Interviewer: What is the target, and where does the binder sit?

Designer: It is a bacterial Roadblock/LAMTOR2 domain-containing protein. The site spans a largely hydrophobic helical surface, a neighbouring strand and nearby loops. Structures and outcomes alike come from computer prediction, with nothing measured in a lab.

Interviewer: The target sequence is: MASLFAEFLAELVGGVSGAIGAIIQDWEGETVDHFGHLDEMELLINAAQWGLIWRMFRFQSSDGRLQAIREILIETTQQKILITTLFDDYYLVLLMKKNTNLAEAVNTISEVSVFIRREMGL

The starting minibinder, 91 residues long, is: MSELDFDEIMKRQAKRLIKKILSDVSDDPEERRQKLERMREIIEELSDDLTIKVYYFSGDGKKEDGTELFEKLFKVWNRQMLKMIEDLLDR

The predicted pose of the binder on its target:
């Protein structure tokens, strides 16, 4: 079955040199859609890990300051992970190799997010 | 949020994830074991890749460092995932 957002996720992954995969998640941690070069188990574990931790991170401040943050960059030893808020607590997670051009990634995720949000709001 | 609340939330989410990954494994105990072992492998590799930098951007565009808090949450998640996988492998 064709996924609803696969074209946009493919555009995102294809538009960023070094991108490994992209995942859309809802608030409950369920993967809405994905595209990438990881097998399904790796994708599901990565999506749950980064998406869940990001969601819990946002709720750590008593004054709600962290909840207002829409985007986070995580750099690990081997990867870069960019997470951005789409719409009503849906998240877009972009997995990338360490040497990925971050400016390119930020610009591309911003452009693609517009189209994803439009499709979710229909 | 208290540390107990983190553990409960992450335990619940780990259970949901493992159940989802195992959903296509019907009655084959060997396939189930292989998937659990592969999950452990992946989690251990991600745990080894843990230490790094975490940045977020505040409303005024300032870059903020979130590394310490994020690593704390990450360690709780890894602990819960590995514990549950190991419990299931011991069955």
């Amino acid at each position: 079955m064709a996924s609803l957002f696969a074209e946009f996720l493919a555009e995102l992954v294809g538009g960023v040199s070094g991108a490994i995969g992209a995942i859309i998640q809802d608030w409950e941690g369920e993967t809405v859609d994905h595209f990438g070069h990881l097998d399904e188990m790796e994708l599901l574990i990565n999506a749950a890990q980064w998406g869940l931790i990001w969601r819990m991170f946002r709720f750590q401040s008593s004054d709600g300051r962290l909840q207002a943050i829409r985007e986070i960059l995580i750099e690990t030893t081997q990867q870069k992970i960019l997470i951005t808020t789409l719409f009503d607590d849906y998240y877009l997670v972009l997995l990338m190799k360490k040497n990925t051009n971050l400016a390119e990634a930020v610009n591309t995720i911003s452009e693609v997010s517009v189209f994803i949000r439009r499709e979710m709001g229909l | 949020m208290s540390e107990l609340d983190f553990d409960e939330i992450m335990k619940r989410q780990a259970k949901r994830l493992i159940k989802k990954i195992l959903s296509d494994v019907s009655d084959d105990p060997e396939e189930r074991r292989q998937k659990l072992e592969r999950m452990r492998e992946i989690i251990e590799e991600l745990s080894d890749d843990l230490t790094i930098k975490v940045y977020y951007f505040s409303g005024d565009g300032k870059k903020e460092d979130g590394t310490e808090l994020f690593e704390k949450l990450f360690k709780v998640w890894n602990r819960q995932m590995l514990k549950m996988i190991e419990d299931l492998l011991d069955r």

Each mutant is compared with the working design, the best binder so far. What does I21Y+L73F do?

Designer: It is predicted to be harmful. In binder helix 1, Y21 trades target M41 for L44. In helix 3, L73 lies against target I53, M56 and F57, whereas F73 keeps only F57. The rings may fit less well than the branched side chains, though either could be responsible.

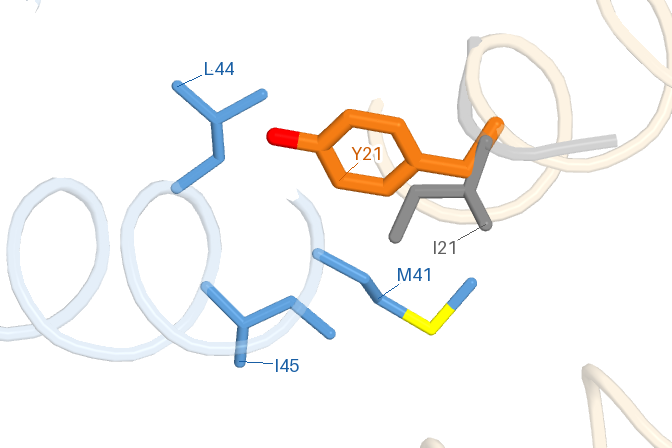
I21Y beside target M41, L44 and I45, with the old side chain gray, the new one orange and target residues blue. Each close-up shows one of several predicted models, with close polar atoms joined by dashes; the discussion ignores those that don't recur across predictions.

Interviewer: What about L46I+F74A?

Designer: No change in affinity is expected. In binder helix 2, I46 keeps target Q49 and adds N46. A74 only grazes target W50 and I53, where the phenylalanine rests, so that ring seems dispensable in this pairing.

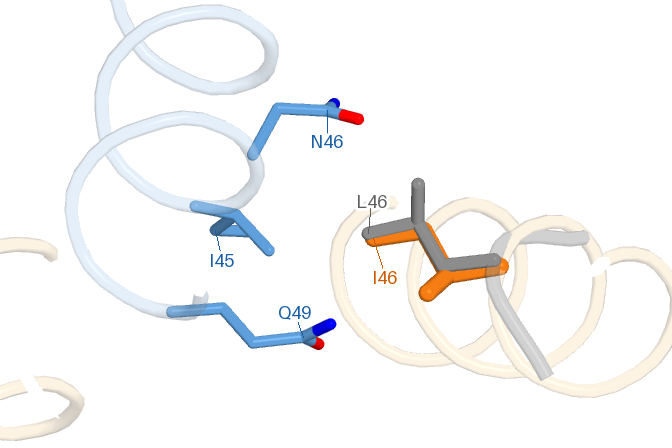
L46I with target I45, N46 and Q49.

Interviewer: And F6Q+G66I?

Designer: The pair is predicted to be harmless. Binder Q6 gives up target M56 but keeps Q60, while I66 gives a binder loop a side chain that reaches target F57. The effects may cancel, or both may be small.

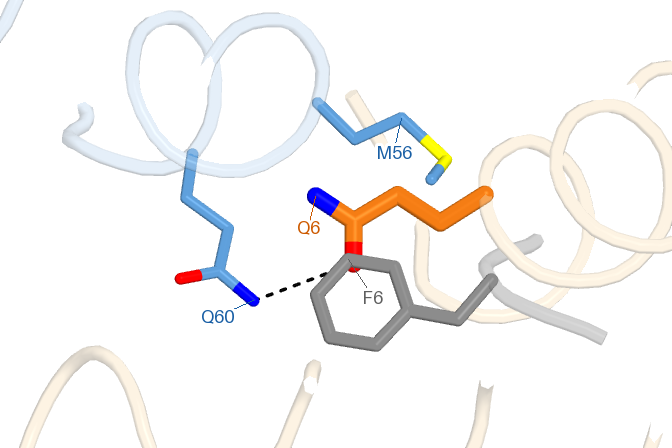
F6Q with target M56 and Q60.

Interviewer: How does F6P+D49E fare?

Designer: The modelled interaction holds steady. Binder P6 retains target M56 and loses Q60. In the loop before binder strand 1, E49 still hydrogen-bonds to target T76 and T77, but lacks the aspartate's bonds to the target backbone. The starting sequence remains the working design.

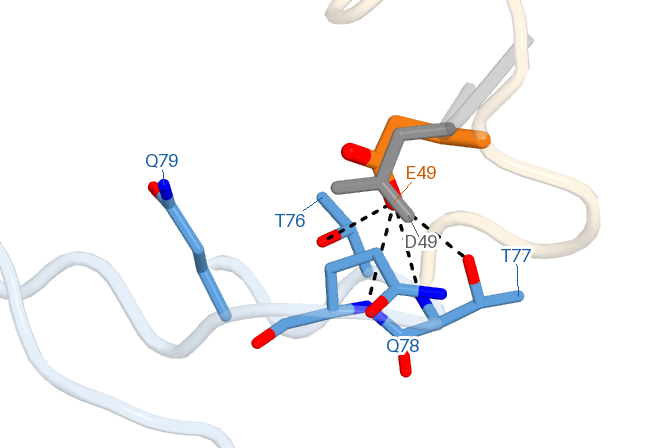
D49E with target T76, T77 and Q78.

Interviewer: What happens with L46N+L69F?

Designer: The modelled interaction gets stronger, and this becomes the working design. Binder position 46 exchanges contact with target Q49 for a hydrogen bond to the target's own N46. In helix 3, F69 keeps the leucine's partners, target F57 and Q60, and adds M56. A broad ring plausibly suits that methionine and aromatic surface, but neither mutation can be credited alone.

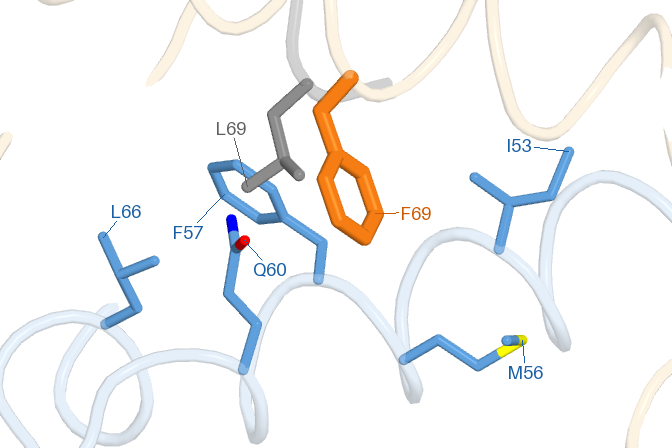
L69F with target M56, F57 and Q60.

Interviewer: And F6L+E64L?

Designer: That is a predicted loss. Binder L6 touches target M56 as phenylalanine does. In strand 2, L64 gains contact with target F57 but gives up the glutamate's salt bridge to R65. Removing a charge partner from that arginine may be the cost.

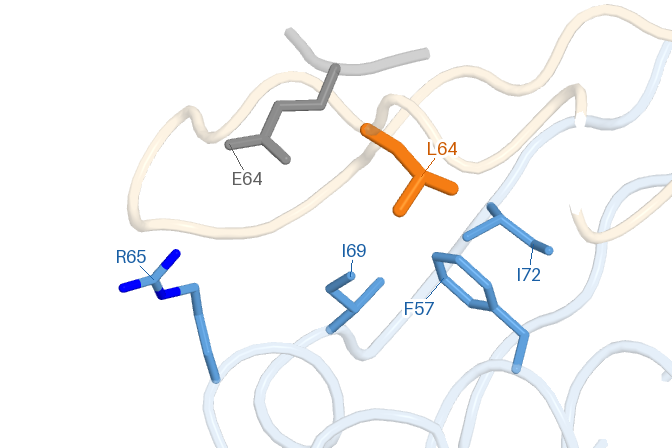
E64L with target F57 and R65.

Interviewer: What about N46Q+L50Q?

Designer: It is expected to enhance affinity, and both mutations join the working design. The longer amide of binder Q46 hydrogen-bonds to target Q49 instead of N46. Loop position 50 only brushes target T77 either way. Binder E45 also no longer sits close to target E42, so less charge repulsion may contribute alongside the new bond.

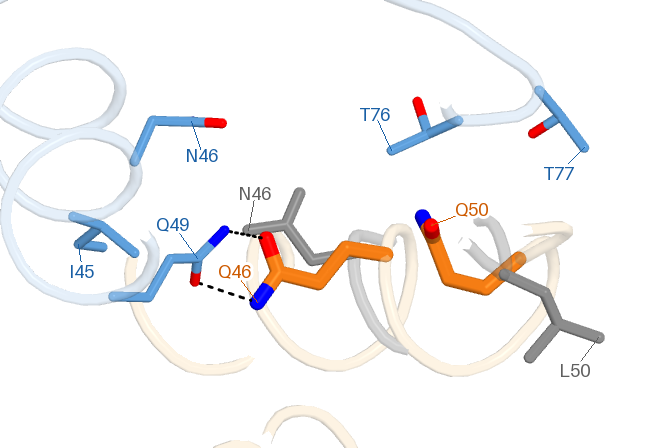
N46Q+L50Q with target N46, Q49 and T77.

Interviewer: What does S23A+Y55H do?

Designer: It is predicted to be neutral. Binder position 23 has no lasting target contact before or after. In strand 1, H55 keeps the tyrosine's backbone hydrogen bond to target L73, a bond that needs no particular side chain.

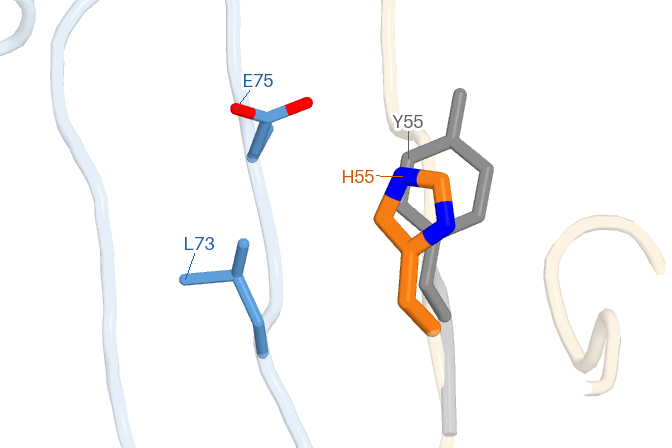
Y55H with target L73 and E75.

Interviewer: And Y55L+F70M?

Designer: Expected affinity stays about level. Binder L55 keeps that backbone bond and also leans on target L73. In helix 3, M70 holds target I53, F57 and I74 but loses the ring's contacts with W50, W54 and I72. Flexible methionine may fill enough of this hydrophobic patch.

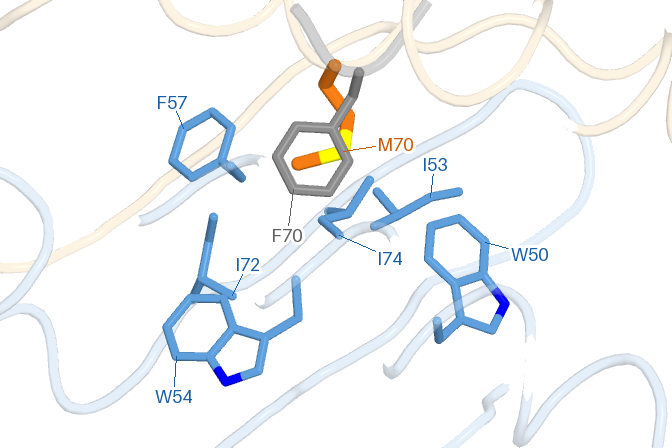
F70M with target W50, I53, W54, F57, I72 and I74.

Interviewer: How about F69L+W77R?

Designer: The predicted loss is large. Returning binder position 69 to leucine drops target M56. Further along helix 3, R77 touches target L52 and I53 but loses the tryptophan's hydrogen bond and packing with Q49. A charge probably sits poorly against those hydrophobic residues, although both mutations may contribute.

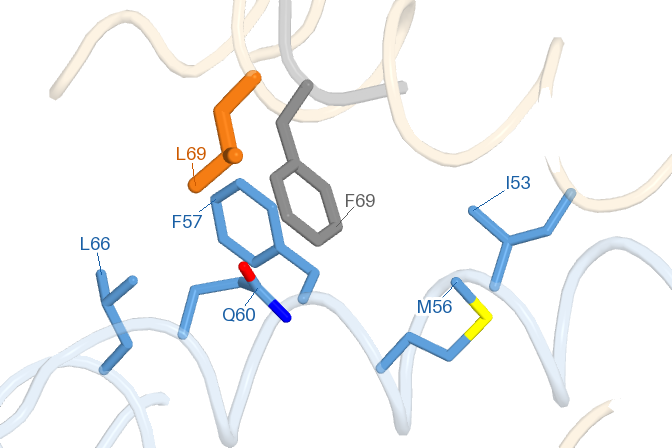
F69L with target M56, F57 and Q60.

Interviewer: What comes of I21Y+I52H?

Designer: The modelled interaction gets much weaker. Binder Y21 keeps target M41 but loses I45. In the loop, H52 replaces glancing contacts with hydrogen bonds to target E75 and T77, so the contacts hardly explain so large a drop. Both mutants containing I21Y fare worse, which casts suspicion on it without isolating it.

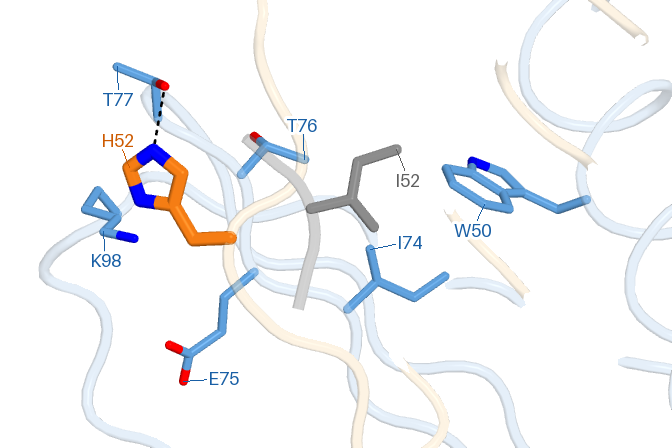
I52H with target E75, T76 and T77.

Interviewer: And I42Y+F74L?

Designer: This mutant is predicted to be harmless. In binder helix 2, Y42 loses target M41 and hydrogen-bonds to N46, while L74 still covers target W50 and I53. Binder Q46 loses its bond to target Q49, suggesting that this bond is replaceable.

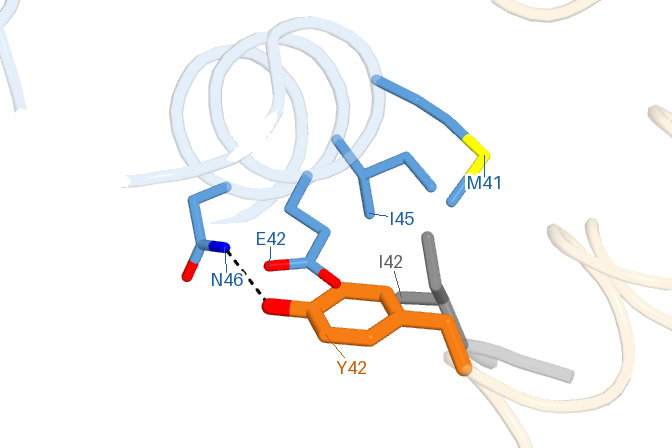
I42Y with target M41, E42, I45 and N46.

Interviewer: What about L17F+R38I?

Designer: It is expected to reduce affinity. Binder F17 shifts from target L44 to L52 while keeping I45 and A48. In helix 2, I38 still touches target M41 but cannot make the arginine's salt bridges to D39 and E42. Either those lost charge pairs or the extra bulk in helix 1 could explain it.

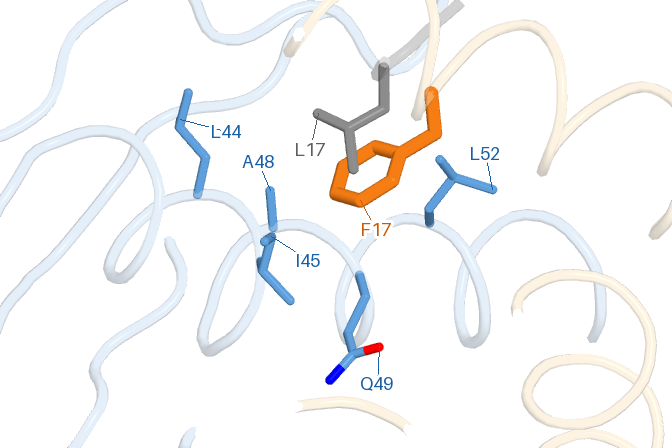
L17F with target L44, I45, A48 and L52.

Interviewer: How does T51D+F69A turn out?

Designer: It is predicted to be harmful. In the binder loop, D51 loses the threonine's backbone hydrogen bond to target T77. A69 reaches only target F57, letting go of M56 and Q60, presumably because a methyl group cannot span that surface.

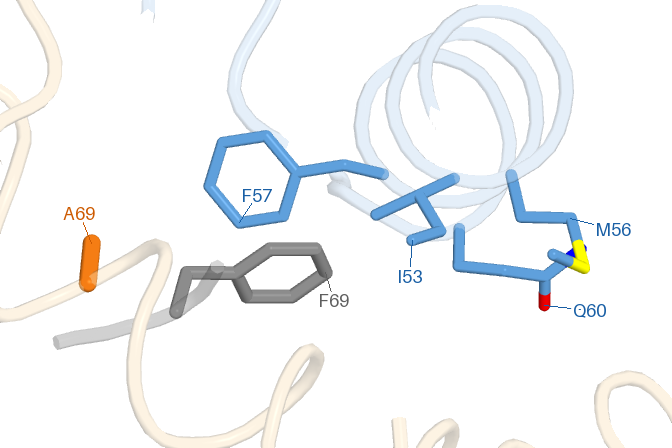
F69A with target M56, F57 and Q60.

Interviewer: And K20Y+F69E?

Designer: The modelled interaction weakens. Binder Y20 swaps a salt bridge with target E30 for contact with T31 and L44. E69 forms a salt bridge to target R65 but leaves M56 and Q60. The new contacts apparently fail to make up for the old.

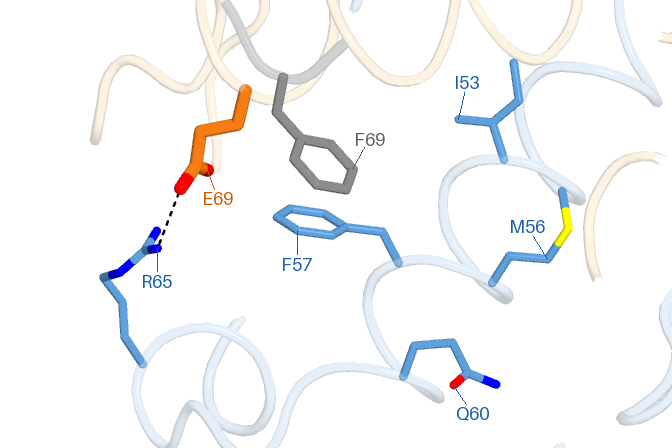
F69E with target M56, F57, Q60 and R65.

Interviewer: What does L17M+F69H do?

Designer: It brings a predicted loss. Binder M17 leaves the hydrophobic patch of target L44, I45 and A48 for Q49, and H69 keeps only target F57. Histidine is smaller and more polar than phenylalanine, so having a ring may not be enough.

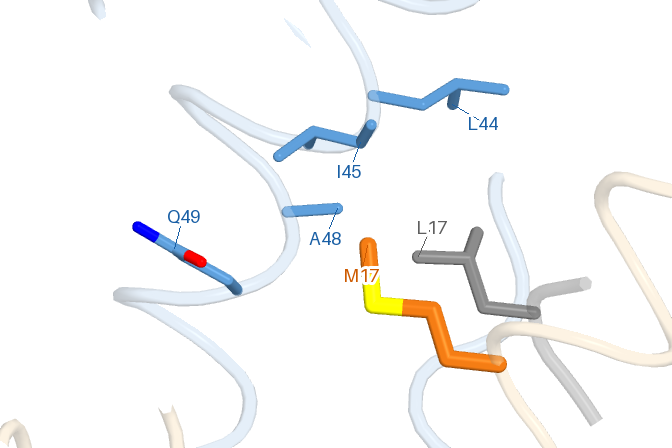
L17M with target L44, I45, A48 and Q49.

Interviewer: What about R16A+D49S?

Designer: Affinity is expected to stay much the same. Binder A16 loses the salt bridge to target E30, and S49 only skims target T77, which the aspartate rests against. Both contacts seem peripheral, the salt bridge perhaps because binder K20 also pairs with E30.

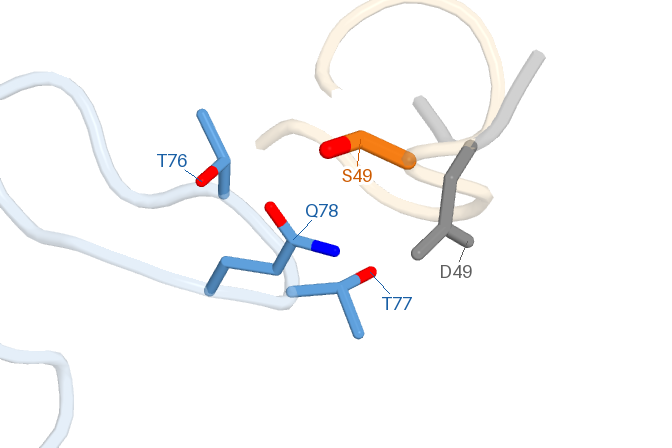
D49S with target T76, T77 and Q78.

Interviewer: And Y56H+F69V?

Designer: Together they are expected to reduce affinity. In binder strand 1, H56 keeps target I69 and I72 but loses F57 and L66. Binder V69 loses target M56 and Q60. Both side chains shrink, so thinner packing around target F57 is a plausible cause.

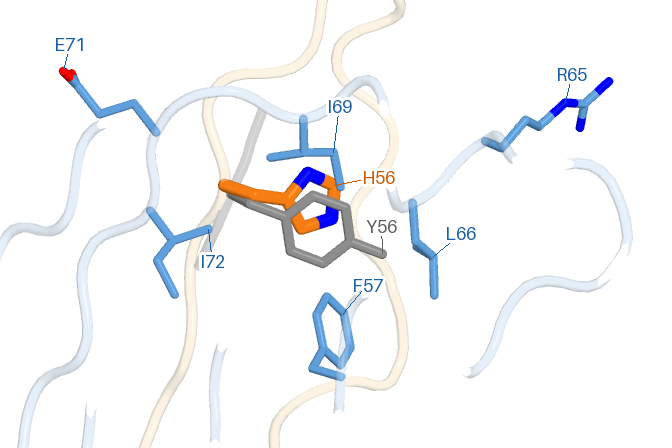
Y56H with target F57, L66, I69 and I72.

Interviewer: How does K53Y+F70W fare?

Designer: The pair is predicted to be harmful. Binder Y53 keeps the backbone bond to target E75, and W70 touches the same hydrophobic target residues as phenylalanine, including W50, W54 and F57. These contacts do not explain the result.

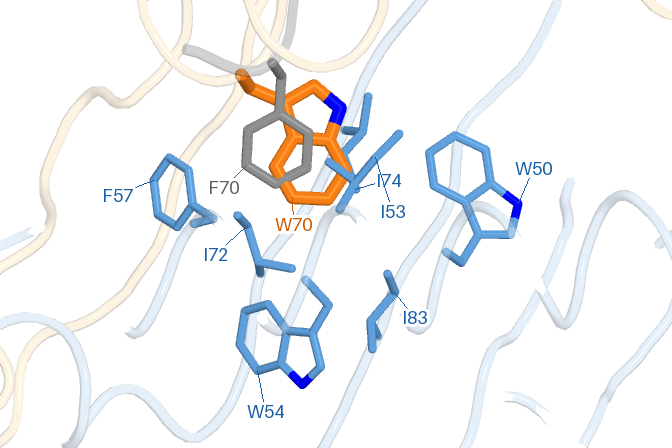
F70W with target W50, I53, W54, F57, I72 and I74.

Interviewer: Which design is best overall?

Designer: The one carrying L46Q+L50Q+L69F relative to the start. Its predicted gain over the starting design is large, and its interface is modelled with confidence. Its sequence is: MSELDFDEIMKRQAKRLIKKILSDVSDDPEERRQKLERMREIIEEQSDDQTIKVYYFSGDGKKEDGTEFFEKLFKVWNRQMLKMIEDLLDR

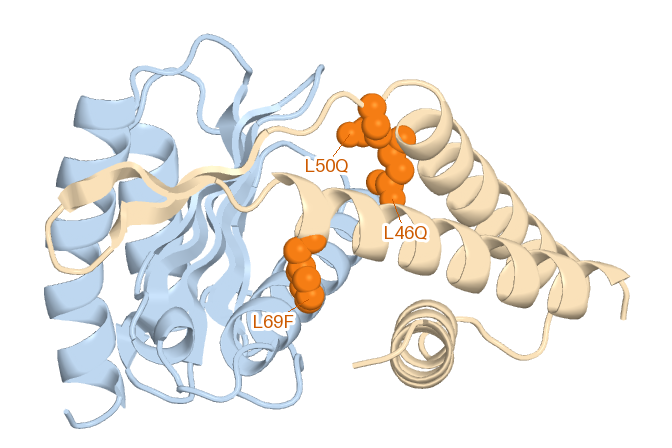
The final complex, with the target pale blue, the binder pale orange and the side chains of L46Q+L50Q+L69F as orange spheres.

Interviewer: So what does this target want from a binder?

Designer: The predictions favor broad hydrophobic coverage with polar partners around it, though the mutations come in pairs, so each position's role is an inference. The most consistent preference is phenylalanine at binder position 69, spanning target M56, F57 and Q60. Every mutant replacing it, with leucine, alanine, glutamate, histidine or valine, is a predicted loss. Nearby, the predictions favor keeping binder Y56, L73 and W77, with phenylalanine or methionine at 70. Aliphatic binder L17 and I21 suit the patch around target I45.

Among polar contacts, they favor glutamine at binder position 46, near target Q49, and complementary charges: binder K20 for target E30, binder R38 for target D39 and E42, and binder E64 near target R65. Backbone bonds from binder positions 51, 53 and 55 run along target T77, E75 and L73. Binder positions 16, 23, 42, 49, 55 and 74 tolerate the substitutions tried.

The predictions lean against larger rings at binder positions 17, 21, 70 and 73, arginine at 77, hydrophobic replacements for the charges at 20, 38 and 64, and smaller or more polar side chains at 69.